Reshaping an antibody against a DUF1232 protein

The target, a DUF1232 domain-containing protein from unclassified Candidatus Dadabacteria, or possibly one domain of it: MQINSQTRLDRYIFEAVTKAGTLLNDRRALFSLIGSASAKIESSSGRIASIKNDLATVVELLKAWARGEYREVPWSTLLLGTGAVIYFVNPFDAIPDILPAAGLLDDASVIGFVLAAAKNDIVKFRNHKTDAAHPDTTD

The starting antibody Fv: VH: EVQLQQSGPDLVKPGASVKISCKTSGYSFTGDALHWVKQSHGKSLEWIGGIIADVGFTSYNQKFKDKATMTVDKSSSTGYMELRSLTSEDSAVYYCTRVSLFKSPSDAFDYWGQGTLVTVSS VL: DIQMTQTTSSLSASLGDRVTITCSASQGIRNRLNWYQQKPDGTVKLLIYYASKLFSGVPSRFSGSGSGTDYSLTISNLEPEDIATYYCQQNDADELTFGGGTKLEIK

The two are predicted to dock like this:
């Protein structure tokens, strides 16, 4: 059972990250995803509290990247972050009936696992935003 | 130009393992998912699995999940597939191929290696 | 798993002919259908993706069509280098599957 759970997680992430590559090259689709994710985060209750700050940071990173405002980020982080956001926004539409058990409904665990691999870059971007929030260092 | 160069043919004994390499060039390795395909006796093609080069995540055809292990070495732009516990049923040509994560088509195998013949002696 | 069927395993045609190779899926695959050419030396190349889109560098005499469960590859004006085996492949399901192949020979 544990081997089967890890195998399903790997397949699920593989699909989401593959779709992420396509979205990163489609500016309109990427901004649509960003908008949907922002709205869903704002309406979310405490069920995603453990990942909410990191997920919100990733959405802002993607927005800054798409606008050309923050480009020094590894492709692996863009792929992982975008994949996590795709899963967050459309868990049933993207991968319908892939987890008939309630396992995929534990979104915080799956998304948190993906975001942990990008944690250093999430922290780097968060620090970048803090520096940019000081008016004397921002145009 | 995009190229996938596979290791040469292997003759191996039953029960042993073999590791096939797939060296890529002509583009950024981290922009790919590498896939492996089996062709027995010049017959139809069977998908074995895929691996996302930059992050190492894998998806296996259930038929091959206990037979094959895919890995990547980003520093050498090389993917690997190890086949274990070989039997005569594993004698085949094995191809590596890729899906570009960033360019269309992003859901087709656009470039293929030359194939690696594996022969398991009886 | 989605089963892909190419009912014609071998086909003979003359140079200059128009050749059509068919492929059917056990369920609808939403045009997520690719065509590959395998030369006698084992070389494999992508021809058509998403049912009808021509891959870069592939001659315009190749075309793809179909929808739902039924798809086809057409070669207009057959040339000697078109001697090969042609495979369809679906990527609608997580486990990718290929058709059995259609070997094309010149009379």
């Amino acid at each position: 059972m544990q081997i089967n759970s890890q195998t399903r997680l790997d397949r699920y992430i593989f699909e989401a990250v593959t779709k992420a590559g396509t979205l990163l090259n489609d500016r309109r689709a990427l901004f649509s995803l960003i908008g949907s994710a922002s709205a869903k985060i704002e309406s979310s209750s405490g069920r995603i509290a453990s990942i909410k700050n990191d997920l919100a940071t990733v959405v802002e990173l993607l927005k800054a990247w798409a606008r050309g405002e923050y480009r020094e980020v590894p492709w692996s982080t863009l792929l992982l972050g975008t994949g996590a956001v795709i899963y967050f926004v459309n868990p049933f539409d993207a991968i319908p009936d892939i987890l008939p058990a309630a396992g995929l409904l534990d979104d915080a665990s799956v998304i948190g696992f993906v975001l942990a691999a990008a944690k250093n870059d999430i922290v780097k971007f968060r620090n970048h935003k803090t520096d940019a929030a000081h008016p004397d260092t921002t145009d | 130009e995009v190229q996938l160069q596979q290791s040469g043919p292997d003759l191996v004994k039953p029960g042993a393992s073999v590791k096939i390499s797939c060296k890529t060039s002509g583009y950024s390795f981290t922009g790919d998912a590498l896939h492996w395909v089996k062709q027995s006796h010049g017959k139809s093609l069977e998908w074995i699995g895929g691996i996302i080069a930059d992050v190492g995540f894998t998806s296996y055809n259930q038929k091959f999940k206990d037979k094959a292990t895919m890995t990547v070495d980003k520093s050498s732009s090389t993917g690997y597939m190890e086949l274990r516990s070989l039997t005569s049923e594993d004698s085949a040509v094995y191809y590596c191929t890729r899906v570009s994560l960033f360019k269309s088509p992003s859901d087709a195998f656009d470039y293929w290696g030359q194939g690696t013949l594996v022969t398991v002696s009886s | 798993d989605i089963q892909m069927t190419q009912t014609t395993s071998s086909l003979s045609a003359s140079l200059g002919d128009r050749v059509t190779i068919t492929c059917s899926a056990s369920q609808g695959i939403r045009n997520r259908l690719n065509w590959y050419q395998q030369k006698p030396d084992g070389t494999v190349k992508l021809l058509i993706y998403y049912a009808s889109k021509l891959f870069s560098g592939v001659p315009s005499r190749f075309s793809g069509s179909g929808s739902g469960t039924d798809y086809s590859l057409t070669i207009s004006n057959l040339e000697p280098e078109d001697i090969a085996t042609y495979y369809c492949q679906q990527n609608d399901a997580d486990e990718l599957t290929f058709g059995g192949g259609t070997k094309l020979e010149i009379k």

The site was mostly helical, covering a stretch of the target from Arg11 to Asn25 and another from Trp75 to Leu80, along with Asp93 and the loop residues Pro96 and Asp97. Antibody residues carry H: or L: and are numbered sequentially along each chain, while target residues have no prefix. All structures and binding outcomes here were computed, not measured.

At the start, CDR-H2 lay against Ile13, Phe14, Val17, Ser76 and Leu80. CDR-H3 reached Thr18, Gly21, Trp75 and Leu79 and made hydrogen bonds to Thr22 and Asn25, while L:Glu95 formed a salt bridge with Arg11. Each variant was compared with the template, the best design up to that point.

H:F57L, in CDR-H2, scored above the starting design. The phenylalanine had packed against Ile13 and Leu80, whereas leucine touched Ile13 and Val17. A smaller, branched side chain may have fitted this nonpolar helix face more comfortably. Elsewhere, L:Asp94 gained a salt bridge with Arg8, and H:Ser106 lost its hydrogen bond to Thr22. This variant became the template.

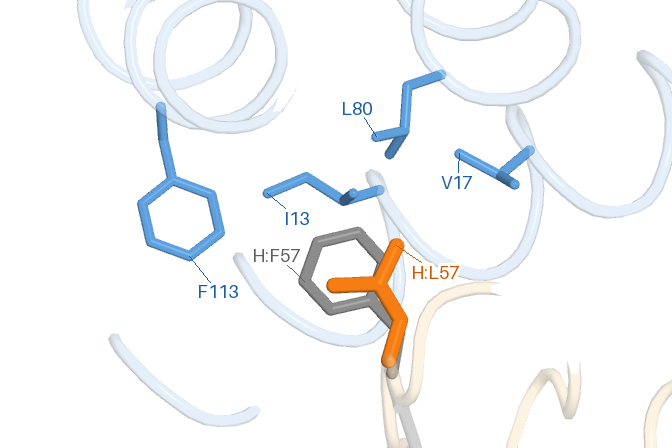
H:F57L beside Ile13, Val17 and Leu80, with the old side chain in gray, the new one in orange and target residues in blue. Throughout, dashed lines are the polar contacts of just the one model drawn; the text goes by what most predictions agree on, which may be fewer bonds.

H:I52Y was predicted to diminish binding sharply. The isoleucine, also in CDR-H2, had rested on Phe14 and Val17. The tyrosine variant could not be placed reliably on the target, so its contacts were unknown, but a long ring with a polar tip may have been too much for that space.

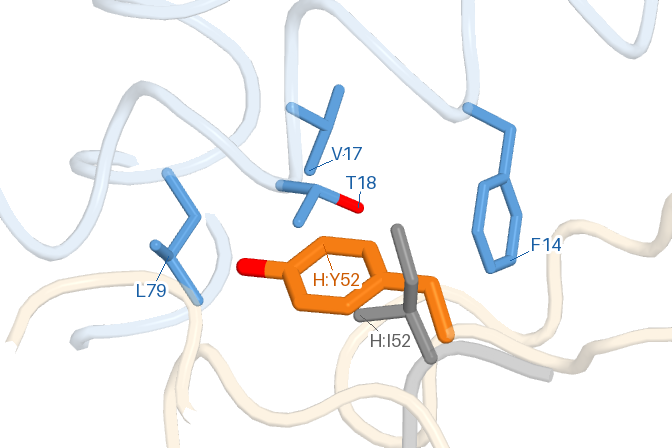
H:I52Y overlaid on the template's pose, near Phe14, Val17, Thr18 and Leu79.

With H:S106H in CDR-H3, the prediction hardly moved. Serine had only grazed Thr18, Lys19 and Thr22. Histidine packed against Thr22, but the salt bridge from L:Asp94 to Arg8 disappeared. The extra contact brought no net benefit, and serine stayed.

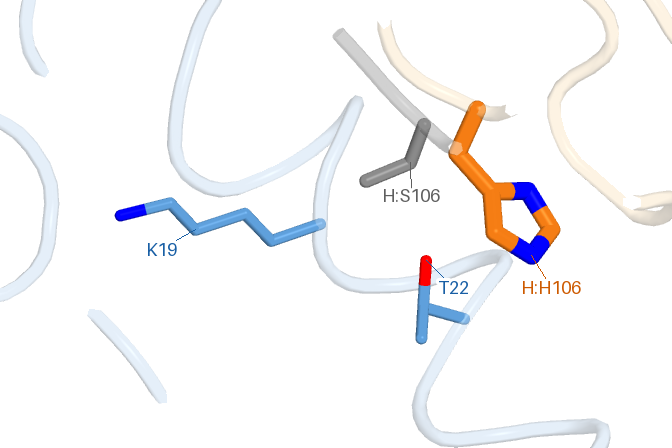
H:S106H next to Lys19 and Thr22.

H:I51L scored about level with the template. Both isomers merely brushed Phe14 from this CDR-H2 position, so moving the branch point changed little at the interface. Isoleucine was kept.

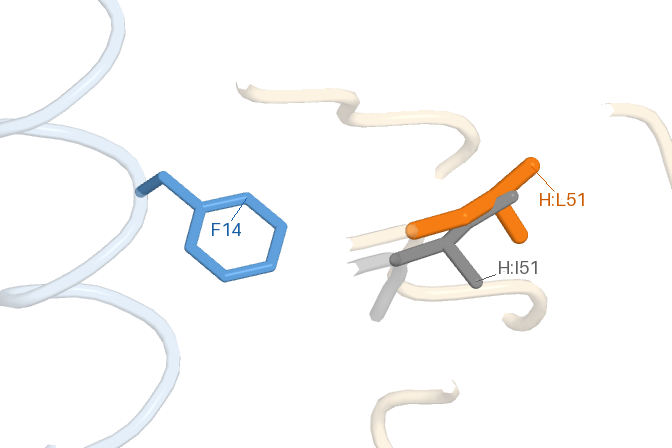
H:I51L and the target's Phe14.

The calculation strongly disfavored H:L57Y. Leucine had sat against Ile13 and Val17, and tyrosine left the complex without a trustworthy pose. Since phenylalanine had been accommodated here in the starting design, the added hydroxyl was a plausible culprit: it lengthens the ring and is costly to bury without a hydrogen-bonding partner.

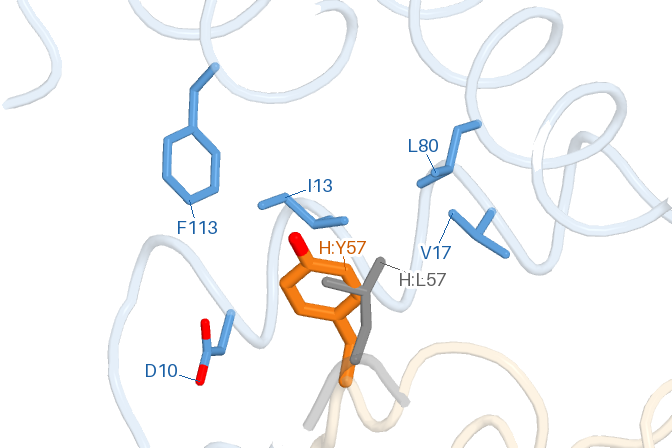
H:L57Y among Asp10, Ile13, Val17 and Leu80.

H:L57A came out behind in the prediction. Alanine touched Ile13 and Phe14 but no longer Val17, and the antibody shifted. H:Leu101 lost its contact with Thr18 and its backbone hydrogen bond to Thr22, while L:Asp94 moved close to the similarly charged Glu15. A methyl group was probably too small to keep the loop seated as leucine had.

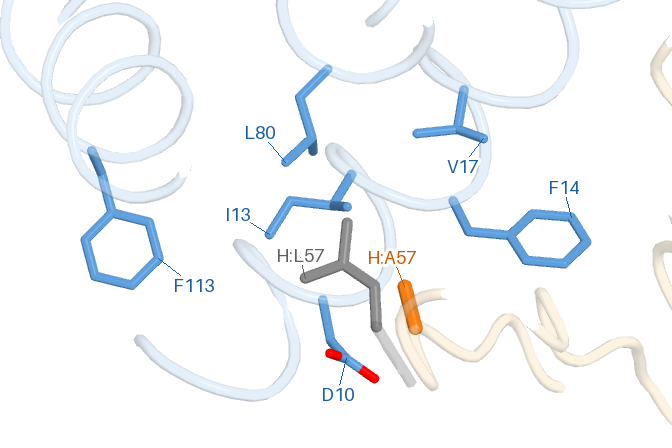
H:L57A with Ile13, Phe14, Val17 and Leu80.

In CDR-L3, L:L96M left predicted binding essentially unchanged. Leucine had packed against Arg11, which the more flexible methionine scarcely reached. L:Asp94 picked up packing against that arginine, perhaps compensating, and H:Val55 lost touch with Leu80. The template kept its leucine.

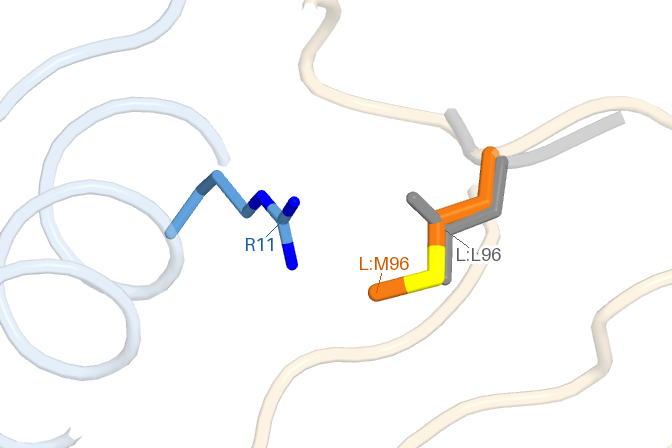
L:L96M beside Arg11.

H:G50N scored far below the template. This CDR-H2 glycine had made only marginal contact with Phe14, and no dependable pose emerged with asparagine. Glycine may have mattered for the room it left, since a polar side chain here could crowd Phe14 or the neighboring antibody residues.

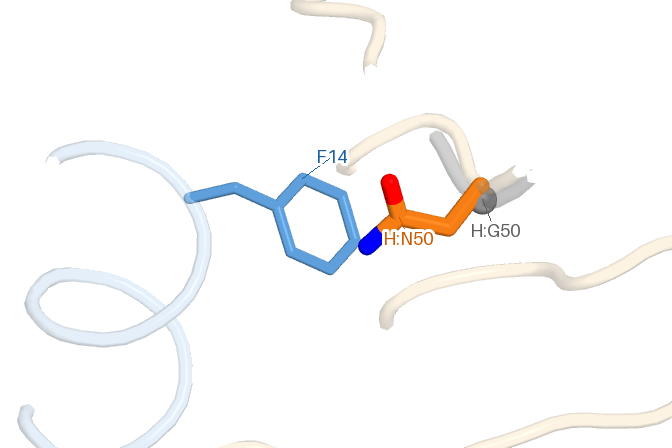
H:G50N superimposed on the template's pose, with Phe14.

H:L101F, in CDR-H3, was disfavored by the calculation. Leucine had packed on Thr18 and shared a backbone-to-backbone hydrogen bond with Thr22. Phenylalanine kept Thr18 and reached Gly21, but its backbone bonded to Asn25 instead. Its neighbor H:Phe102 lost those same Gly21 and Asn25 contacts, as well as Leu79. The larger ring seemed to take over its neighbor's contacts at the expense of the loop's overall fit.

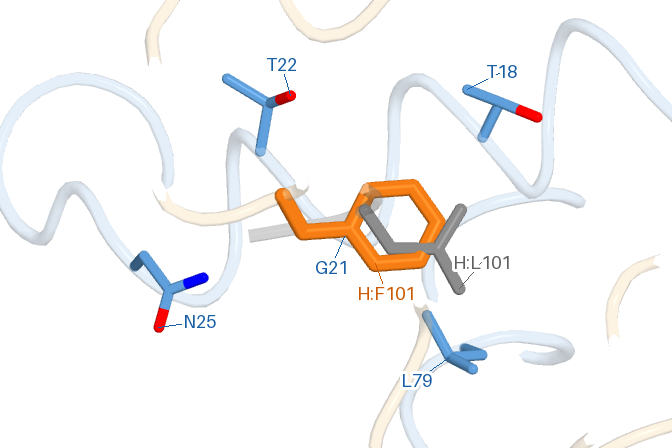
H:L101F among Thr18, Gly21, Thr22, Asn25 and Leu79.

H:F102L, one residue along, was predicted to boost binding. Phenylalanine had touched Gly21, Trp75 and Leu79. Leucine retained only Trp75, along with the backbone hydrogen bond to Asn25. Meanwhile H:Asp54 gained contact with Trp75, and L:Asp94 exchanged a backbone hydrogen bond to Arg11 for packing against it. The contacts did not clearly explain the gain, though less bulk may have let the loops settle around Trp75. The substitution was carried forward.

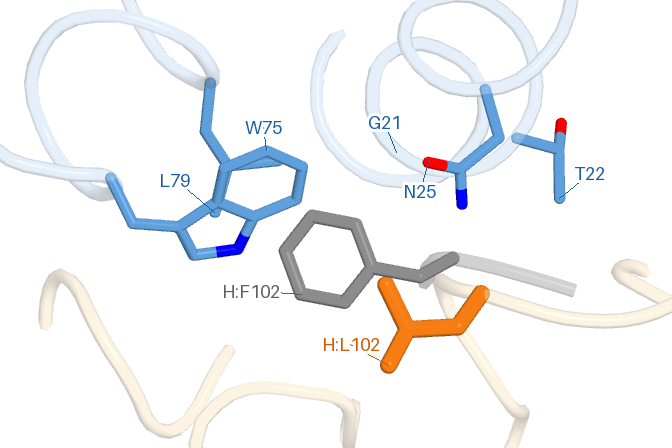
H:F102L with Gly21, Thr22, Asn25, Trp75 and Leu79.

H:D54E came out ahead in the prediction. In CDR-H2, aspartate had packed on Trp75 and Ser76 and hydrogen-bonded to the Ser76 backbone. Glutamate gave up that bond but kept the packing and extended it to Leu79. With the charge unchanged, the reach of one more methylene was the likely benefit. H:Leu57 lost contact with Ile13 and H:Leu102 lost its bond to Asn25, so neither appeared essential. Glutamate joined the two leucine substitutions in the template.

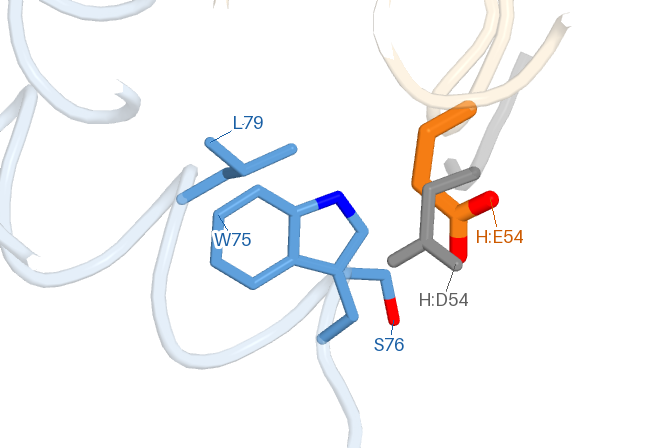
H:D54E against Trp75, Ser76 and Leu79.

H:L57K fell far behind in the prediction. In this template, leucine lay on Phe14 and Val17. Lysine touched Ile13 and formed a salt bridge with Asp10, but the antibody adopted a different pose. The ion pair apparently could not make up for the lost nonpolar fit, consistent with a position that preferred a medium-sized hydrophobic side chain.

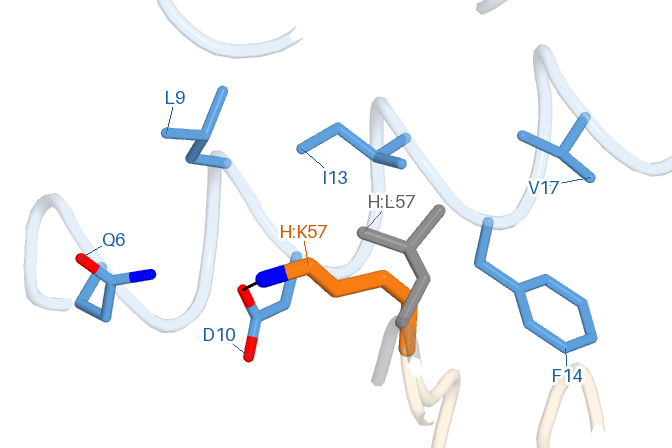
H:L57K near Asp10, Ile13, Phe14 and Val17.

H:S59R scored below the template. The small CDR-H2 serine had fitted against Arg11 and Phe14. Arginine kept both contacts and added a salt bridge to Glu15, but also brought its positive charge close to Arg11. The pose shifted, with H:Glu54 bonding to the Ser76 backbone and L:Asp94 pairing with Arg11. Repulsion and added bulk may have outweighed these new polar interactions.

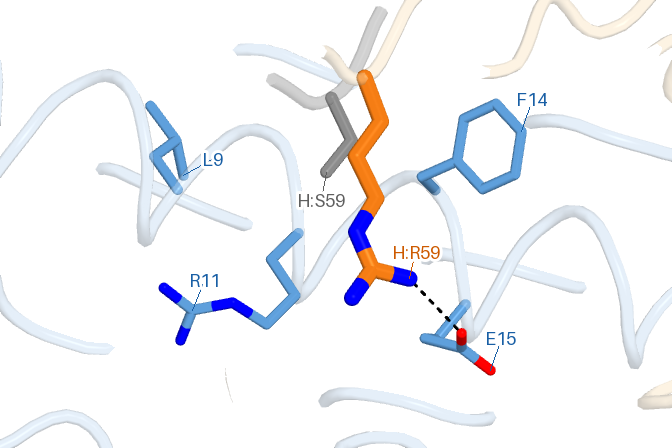
H:S59R with Arg11, Phe14 and Glu15.

H:I51F was predicted to diminish binding. Like isoleucine, phenylalanine made only glancing contact with Phe14, while Leu79 lost its contact with H:Leu101 and gained one with H:Val55. Because leucine had been tolerated here, the ring may have disturbed the antibody's own packing, but the interface offered little direct explanation.

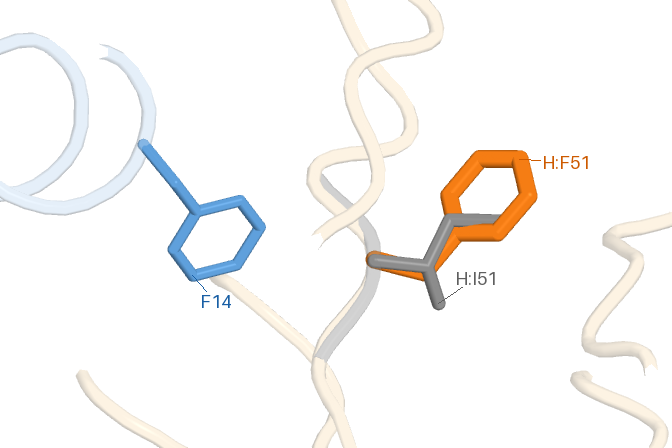
H:I51F near Phe14, with the template overlaid on the variant's pose.

H:V55W was heavily disfavored by the calculation. This CDR-H2 valine had packed on Ser76 and Leu80, and tryptophan added Val17 and Leu79. However, the pose shifted: H:Glu54 lost Leu79, and H:Leu57 left Phe14 and Val17 for Ile13. H:Ser106 regained its bond to Thr22, but L:Asp94 ended up near the negative Glu15. The indole probably won its contacts by displacing neighbors that had fitted better.

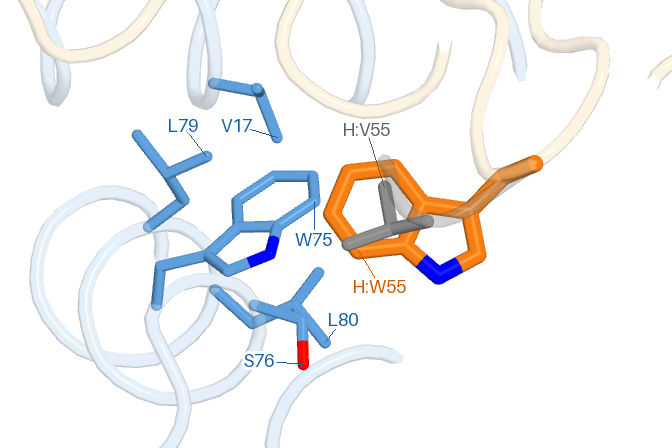
H:V55W among Val17, Trp75, Ser76, Leu79 and Leu80.

The best design overall was H:D54E+H:F57L+H:F102L. It scored far above the starting antibody, and its predicted interface was of moderate confidence.

The final sequences: VH: EVQLQQSGPDLVKPGASVKISCKTSGYSFTGDALHWVKQSHGKSLEWIGGIIAEVGLTSYNQKFKDKATMTVDKSSSTGYMELRSLTSEDSAVYYCTRVSLLKSPSDAFDYWGQGTLVTVSS VL: DIQMTQTTSSLSASLGDRVTITCSASQGIRNRLNWYQQKPDGTVKLLIYYASKLFSGVPSRFSGSGSGTDYSLTISNLEPEDIATYYCQQNDADELTFGGGTKLEIK

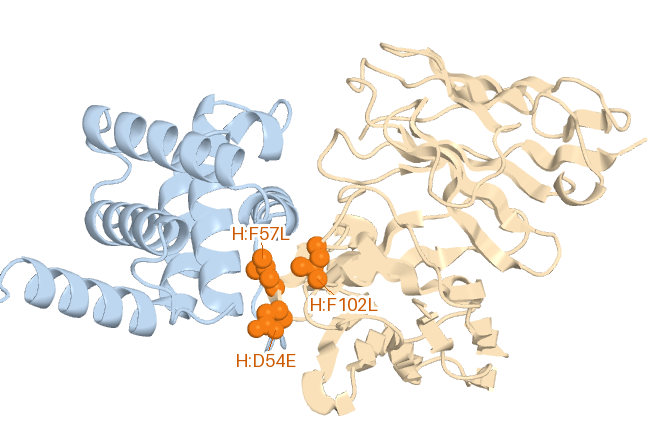
The final complex, with the target in pale blue, the antibody in pale orange and the substituted side chains as orange spheres.

For this target, the predictions favored compact nonpolar side chains against the helices. H:Ile52 and H:Leu57 covered Phe14 and Val17, with H:His35 also on Phe14, and H:Val55 covered Ser76 and Leu80. H:Leu101 packed on Thr18 and Leu79 and held a backbone bond to Thr22. Around Trp75, leucine was preferred to phenylalanine at H:102, and the longer glutamate to aspartate at H:54. At the other end of the site, H:Trp47, H:Ser59 and L:Leu96 packed against Arg11, while L:Asp94 made hydrogen bonds to Arg11 and Tyr12.

The calculations also favored keeping glycine at H:50, a small uncharged residue at H:59 and an aliphatic one at H:51, with some latitude at H:106 and L:96. They argued against aromatic rings at H:51, H:52, H:55, H:57, H:101 and H:102, against shrinking H:57 to alanine, and against adding positive charges at H:57 or H:59 for the sake of a salt bridge.